Shaping an antibody Fv against phosphoribosyl-ATP pyrophosphatase

We start with an antibody Fv that sits across several helices and a short loop of phosphoribosyl-ATP pyrophosphatase from Chloroflexota. The structures are computed, and every effect on binding is a prediction rather than a measurement.

The target sequence: MSDVLETLFATILDRQANPRPGSYTARLLDAGEDEVLKKVGEEAMEVILAAKGQGDEQLIFEVADLFYHLLVLLAARGLTLADVEAELVQRRR

The starting design: VH: EVQLVQSGAEVKKPGESLKISCRGSGYTFTSYAIGWVRQMPGKGLEWMGIIYPDDSDTRYSPSFQGQVTISADKSINTAYLQWSSLKASDTAMYYCARVGKFEEYGSLFLDYWGQGTLVTVSS VL: DIQMTQSPSSLSASVGDRVTITCRASQSFSDHRNWYQQKPGKTPKLLIYALSILHSGVPSRFSGSGSGTDFTLTISSLQPEDFATYYCQQQYNRYRYSFGQGTKVEIK

Numbering runs sequentially along each chain, without an antibody numbering scheme. In CDR-H3, heavy-chain F102 lies against target G22, S23 and Y24, heavy-chain E103 and E104 form salt bridges with target R15, and heavy-chain Y105 nestles among target Y24, Y68 and H69. Light-chain D31 pairs with target K39, light-chain H32 meets target F61 and D65, and CDR-L3 reaches target E57, Q58 and F61. Each variant is made from, and compared with, the best design so far, which we call the baseline.

We begin with light-chain H32L/N93L, which is predicted to be harmless but no improvement, so the baseline stays. Both leucines keep contact with target F61, while the hydrogen bonds to target D65 and Q58 disappear. New packing from light-chain L93 against target E57 and Q58 may offset that loss.

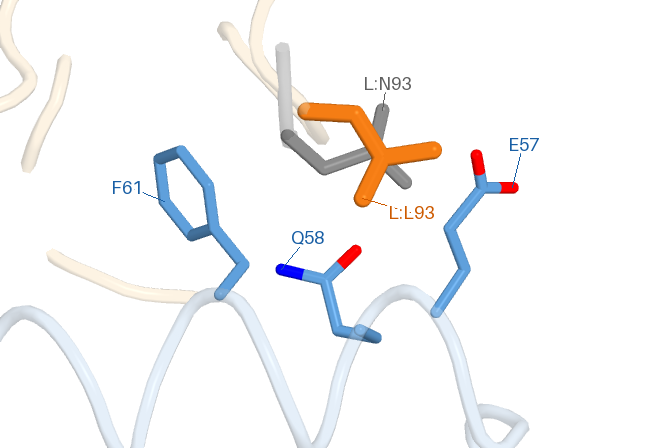
Light-chain N93L beside target E57, Q58 and F61, with the old side chain in gray, the new one in orange and target residues in blue. In every panel, a dashed line is a polar contact in that particular model; the discussion ignores those that don't recur across predictions.

Heavy-chain E104Q outperforms the baseline in silico and replaces it. The glutamate has a salt bridge to target R15, a hydrogen bond to target S23 and packing that includes target T25 and Y68. The neutral glutamine only rests against target T11, so these contacts do not explain the gain.

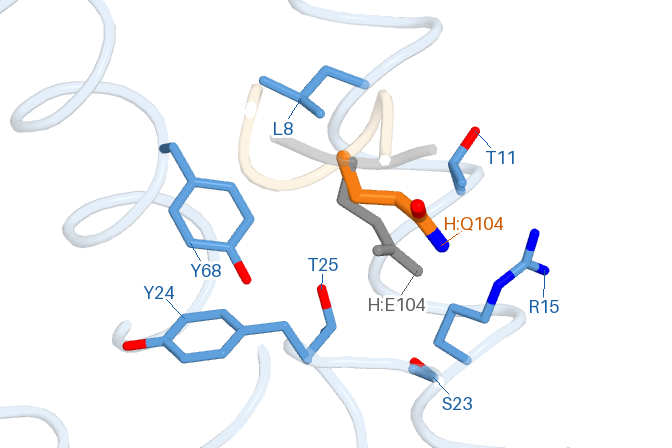
Heavy-chain E104Q, with target T11, R15, S23, T25 and Y68 nearby.

Light-chain I53Q, in CDR-L2, is predicted to be harmful and is dropped. The isoleucine lies against target G22 and Y24, whereas glutamine meets target R27, and light-chain D31 also loses its hold on target Y24. A compact, branched hydrophobic side chain may fit this spot better.

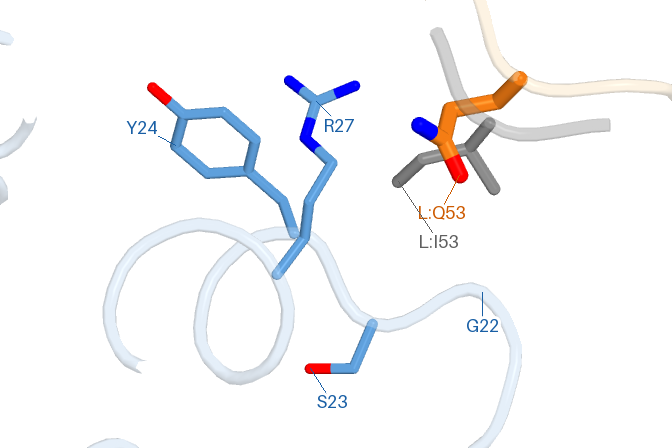
Light-chain I53Q beside target G22, S23, Y24 and R27.

Now take heavy-chain F102H/Q104E with light-chain L51A. The combination is predicted to be helpful and becomes the baseline. Histidine keeps a ring against target S23 and Y24 and adds hydrogen bonds to the backbone of target G22 and Y24, which a phenyl ring cannot make. The restored glutamate regains its salt bridge to target R15 and hydrogen-bonds to target S23 and T25. Light-chain position 51 has no lasting contact either way. The added polar bonds plausibly help, but we cannot credit any one substitution.

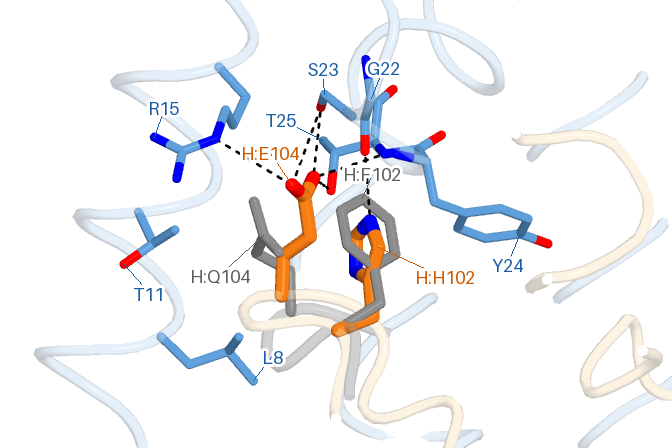
Heavy-chain F102H/Q104E with target R15 and the stretch from G22 to T25.

Heavy-chain Y105S with light-chain Y95S underperforms by a wide margin in silico and is discarded. The heavy-chain serine still touches target Y24 but no longer reaches target Y68 or H69. The light-chain serine trades packing against target E57 for a hydrogen bond. Removing a ring from the aromatic cluster is a likely cost, although both substitutions could contribute.

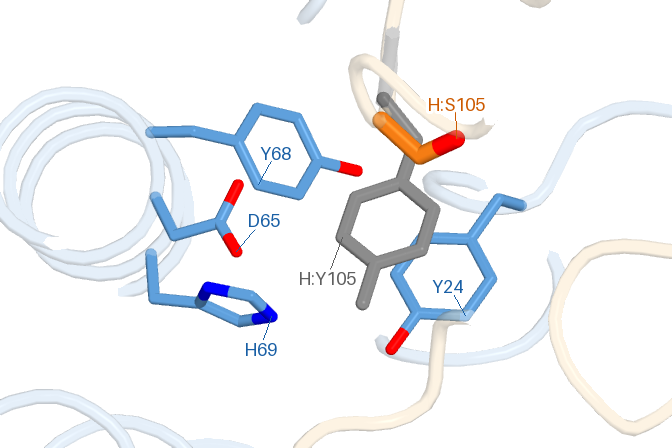
Heavy-chain Y105S among target Y24, D65, Y68 and H69.

Heavy-chain S31D, in CDR-H1, comes out level in silico and is not kept. Neither serine nor aspartate holds a contact with the target, so the new charge presumably has nothing to pair with.

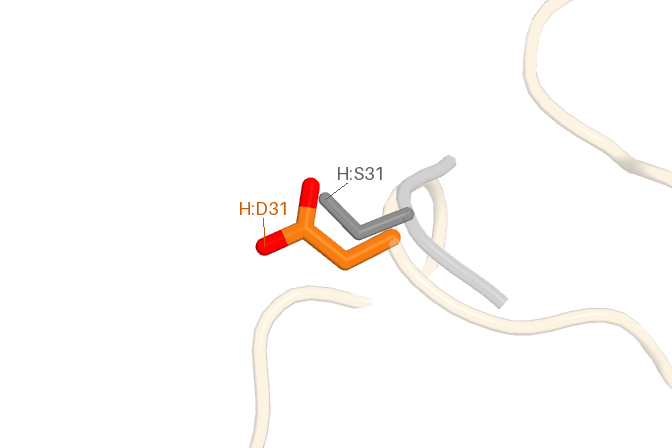
Heavy-chain S31D, with no target residue close enough to draw.

With light-chain N93F, the design underperforms in silico, and asparagine stays. The amide hydrogen-bonds to target Q58 and rests against target F61, while phenylalanine gives up both and lies against target E57. Its rigid ring may be too bulky for the original spot.

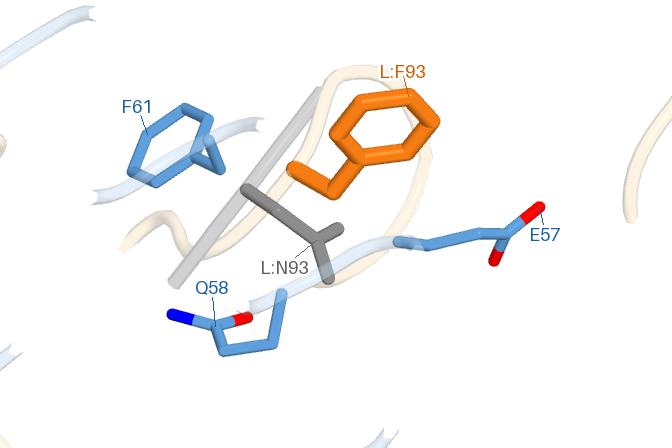
Light-chain N93F near target E57, Q58 and F61.

At the same position, light-chain N93G is predicted to be harmless, leaving the baseline unchanged. Glycine only grazes target Q58 and F61. The asparagine's hydrogen bond therefore looks dispensable, which suggests that phenylalanine's problem is its shape.

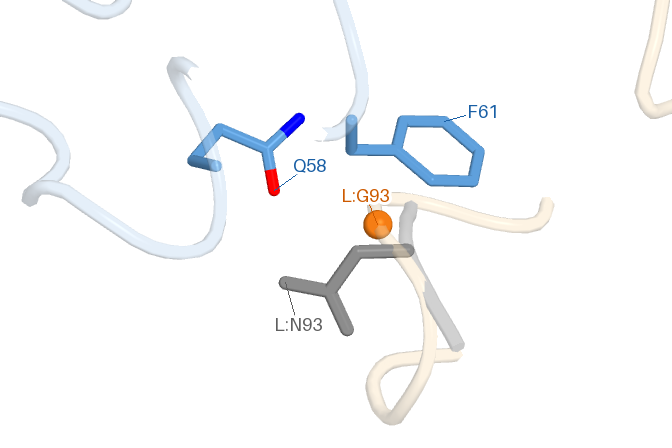
Light-chain N93G near target Q58 and F61.

Heavy-chain E103D with light-chain Y97M outperforms the baseline in silico, and both substitutions carry forward. Aspartate keeps the salt bridge to target R15 on a shorter side chain, and light-chain position 97 has no consistent target contact before or after. Elsewhere, light-chain F29 gains packing against target M45. A less flexible acid might help, but the contacts leave the cause open.

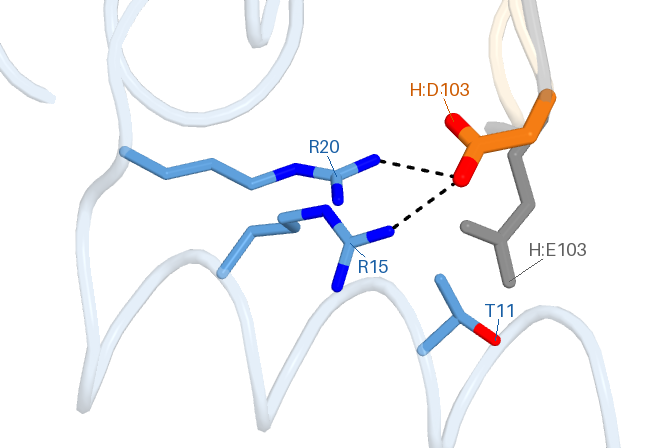
Heavy-chain E103D with target T11, R15 and R20.

Next, heavy-chain Y105R with light-chain F29V/D31N is predicted to be very harmful, and we leave it behind. Arginine retains the tyrosine's neighbors and even adds a salt bridge to target D65. Valine, however, only brushes target E46, where phenylalanine covers target E42, M45 and E46. Asparagine keeps the hydrogen bond to target Y24 but loses the salt bridge to target K39. The light-chain losses may outweigh the new charge pair, or arginine may itself be costly.

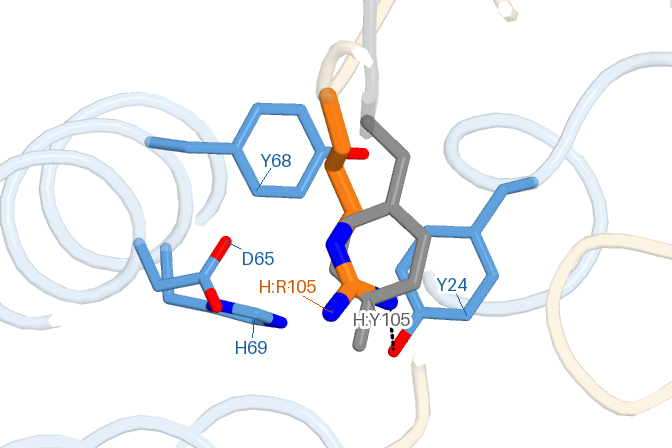
Heavy-chain Y105R among target Y24, D65, Y68 and H69.

Light-chain D31L/H32Y/Y49S underperforms severely in silico and is set aside. None of the new residues holds on to the target, and the Fv shifts its position. Leucine cannot reproduce the aspartate's polar bonds to target Y24 and K39, and the larger tyrosine loses the histidine's contacts with target F61 and D65. These CDR-L1 losses seem the likelier cause, since light-chain Y49 only skims target G22.

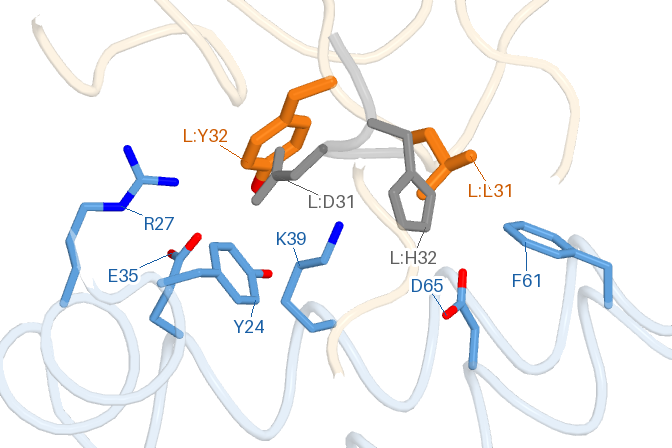
Light-chain D31L/H32Y, with target Y24, K39, F61 and D65 among the residues shown.

Light-chain Y49V, a framework substitution, is predicted to be harmless and is not adopted. The faint contact with target G22 vanishes and some CDR-H3 contacts rearrange. This tolerance supports the idea that CDR-L1 accounts for the previous result, although valine is not serine.

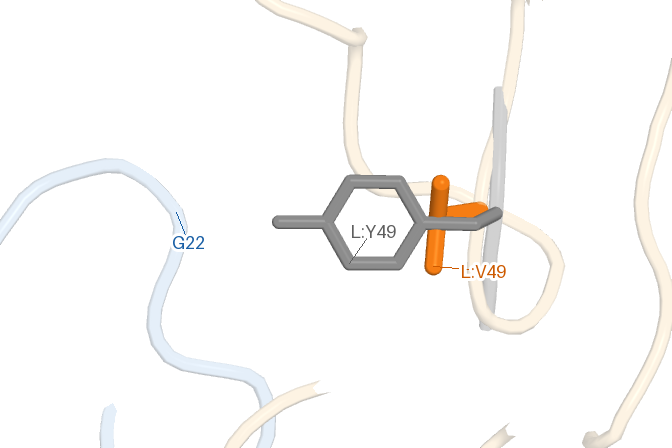
Light-chain Y49V near target G22.

Consider heavy-chain A33G/D103E with light-chain A51I. This variant is predicted to be harmful, so the baseline holds. Either acid pairs with target R15, and the other substituted positions make no stable target contact before or after. Heavy-chain E104 exchanges packing against target T25 for target S23, but the contacts offer no clear explanation.

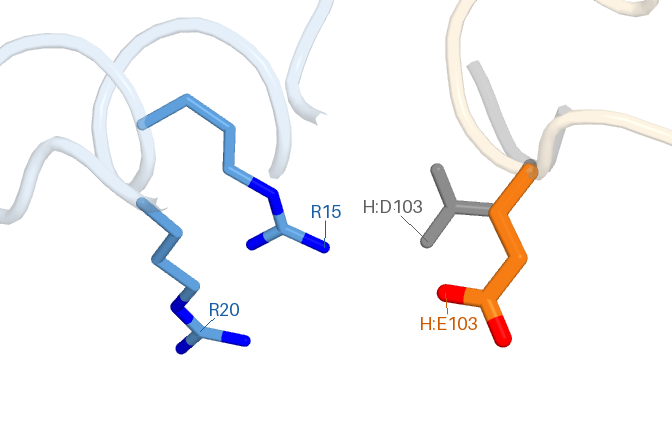
Heavy-chain D103E with target R15 and R20.

Light-chain S30N makes little difference in silico, and serine stays. Serine lightly touches target E43, and asparagine is just as tentative with target E43 and E46. Neither appears to contribute much.

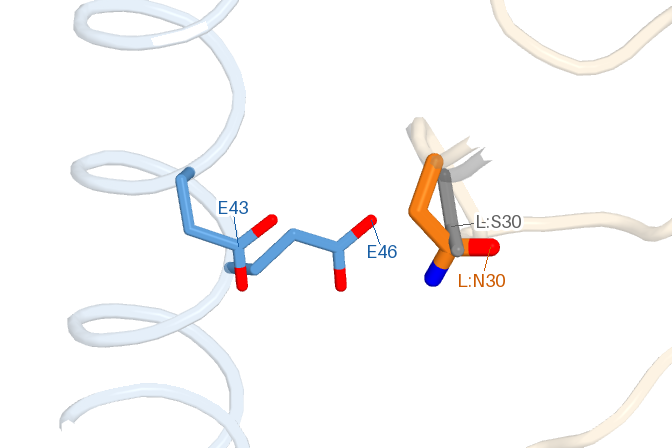
Light-chain S30N near target E43 and E46.

For heavy-chain D103E/Y105R with light-chain Y92K, the predicted effect is strongly harmful, and nothing is kept. Glutamate pairs with target R20 as well as R15, and lysine preserves the backbone hydrogen bond to target Q58. Arginine again pairs with target D65, but here lacks the tyrosine's contact with target H69. Extra salt bridges do not rescue the design, perhaps because the aromatic cluster prefers a ring, though that substitution is not isolated.

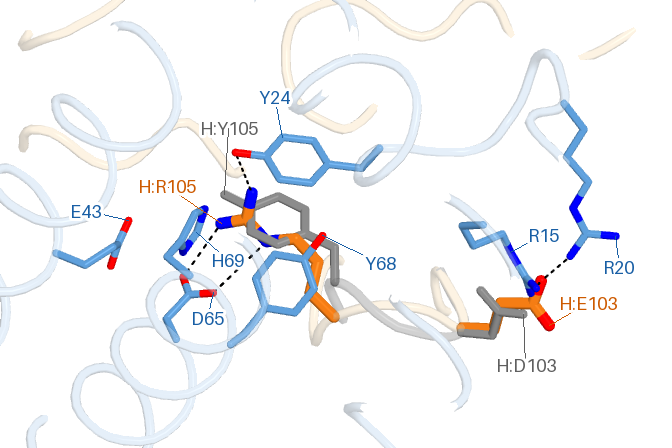
Heavy-chain D103E/Y105R with target R15, R20, Y24, D65, Y68 and H69.

Light-chain I53M underperforms in silico, so isoleucine remains. Methionine keeps the contacts with target G22, Y24 and R27 and adds target S23, so lost contacts cannot explain the result. As with glutamine, a flexible side chain may be a poor replacement for a stiffer, beta-branched one.

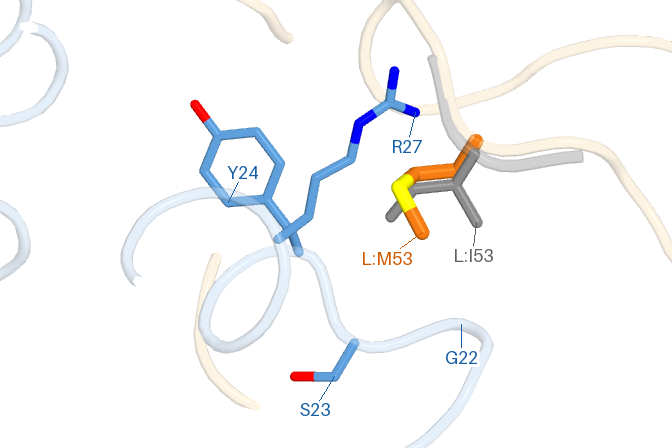
Light-chain I53M beside target G22, S23, Y24 and R27.

The best design overall carries heavy-chain F102H/E103D and light-chain L51A/Y97M, with heavy-chain position 104 back at its original glutamate. It far outperforms the starting design in silico, and its interface is predicted with moderate confidence.

The final sequence: VH: EVQLVQSGAEVKKPGESLKISCRGSGYTFTSYAIGWVRQMPGKGLEWMGIIYPDDSDTRYSPSFQGQVTISADKSINTAYLQWSSLKASDTAMYYCARVGKHDEYGSLFLDYWGQGTLVTVSS VL: DIQMTQSPSSLSASVGDRVTITCRASQSFSDHRNWYQQKPGKTPKLLIYAASILHSGVPSRFSGSGSGTDFTLTISSLQPEDFATYYCQQQYNRYRMSFGQGTKVEIK

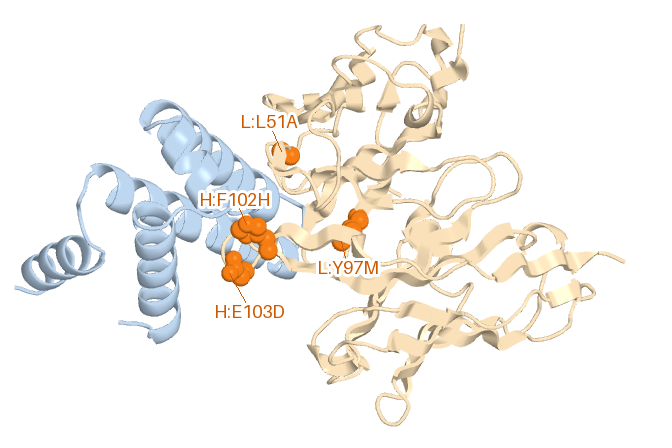
The whole final complex, with the target in pale blue, the binder in pale orange and side chains that differ from the start as orange spheres.

So what does this target want? In CDR-H3, the predictions favor a hydrogen-bonding ring at heavy-chain 102 for the backbone of target G22 and Y24, aspartate at heavy-chain 103 facing target R15, and tyrosine at heavy-chain 105 among target Y24, Y68 and H69. Each preference rests on combined substitutions, and the noncontacting light-chain A51 and M97 may share the credit. Heavy-chain E104 is well connected, but its charge may be optional, since glutamine does better in an earlier background.

On the light chain, the predictions favor keeping aromatic F29 against target M45 and its neighbors, acidic D31 opposite target K39, and H32 at target F61 and D65, again on combined evidence. Single substitutions support isoleucine at light-chain 53 and show some freedom at light-chain 30 and 49 and heavy-chain 31. The predictions argue against a bulky ring at light-chain 93, stripping CDR-L1 of its polar contacts, and trading aromatic packing for extra salt bridges.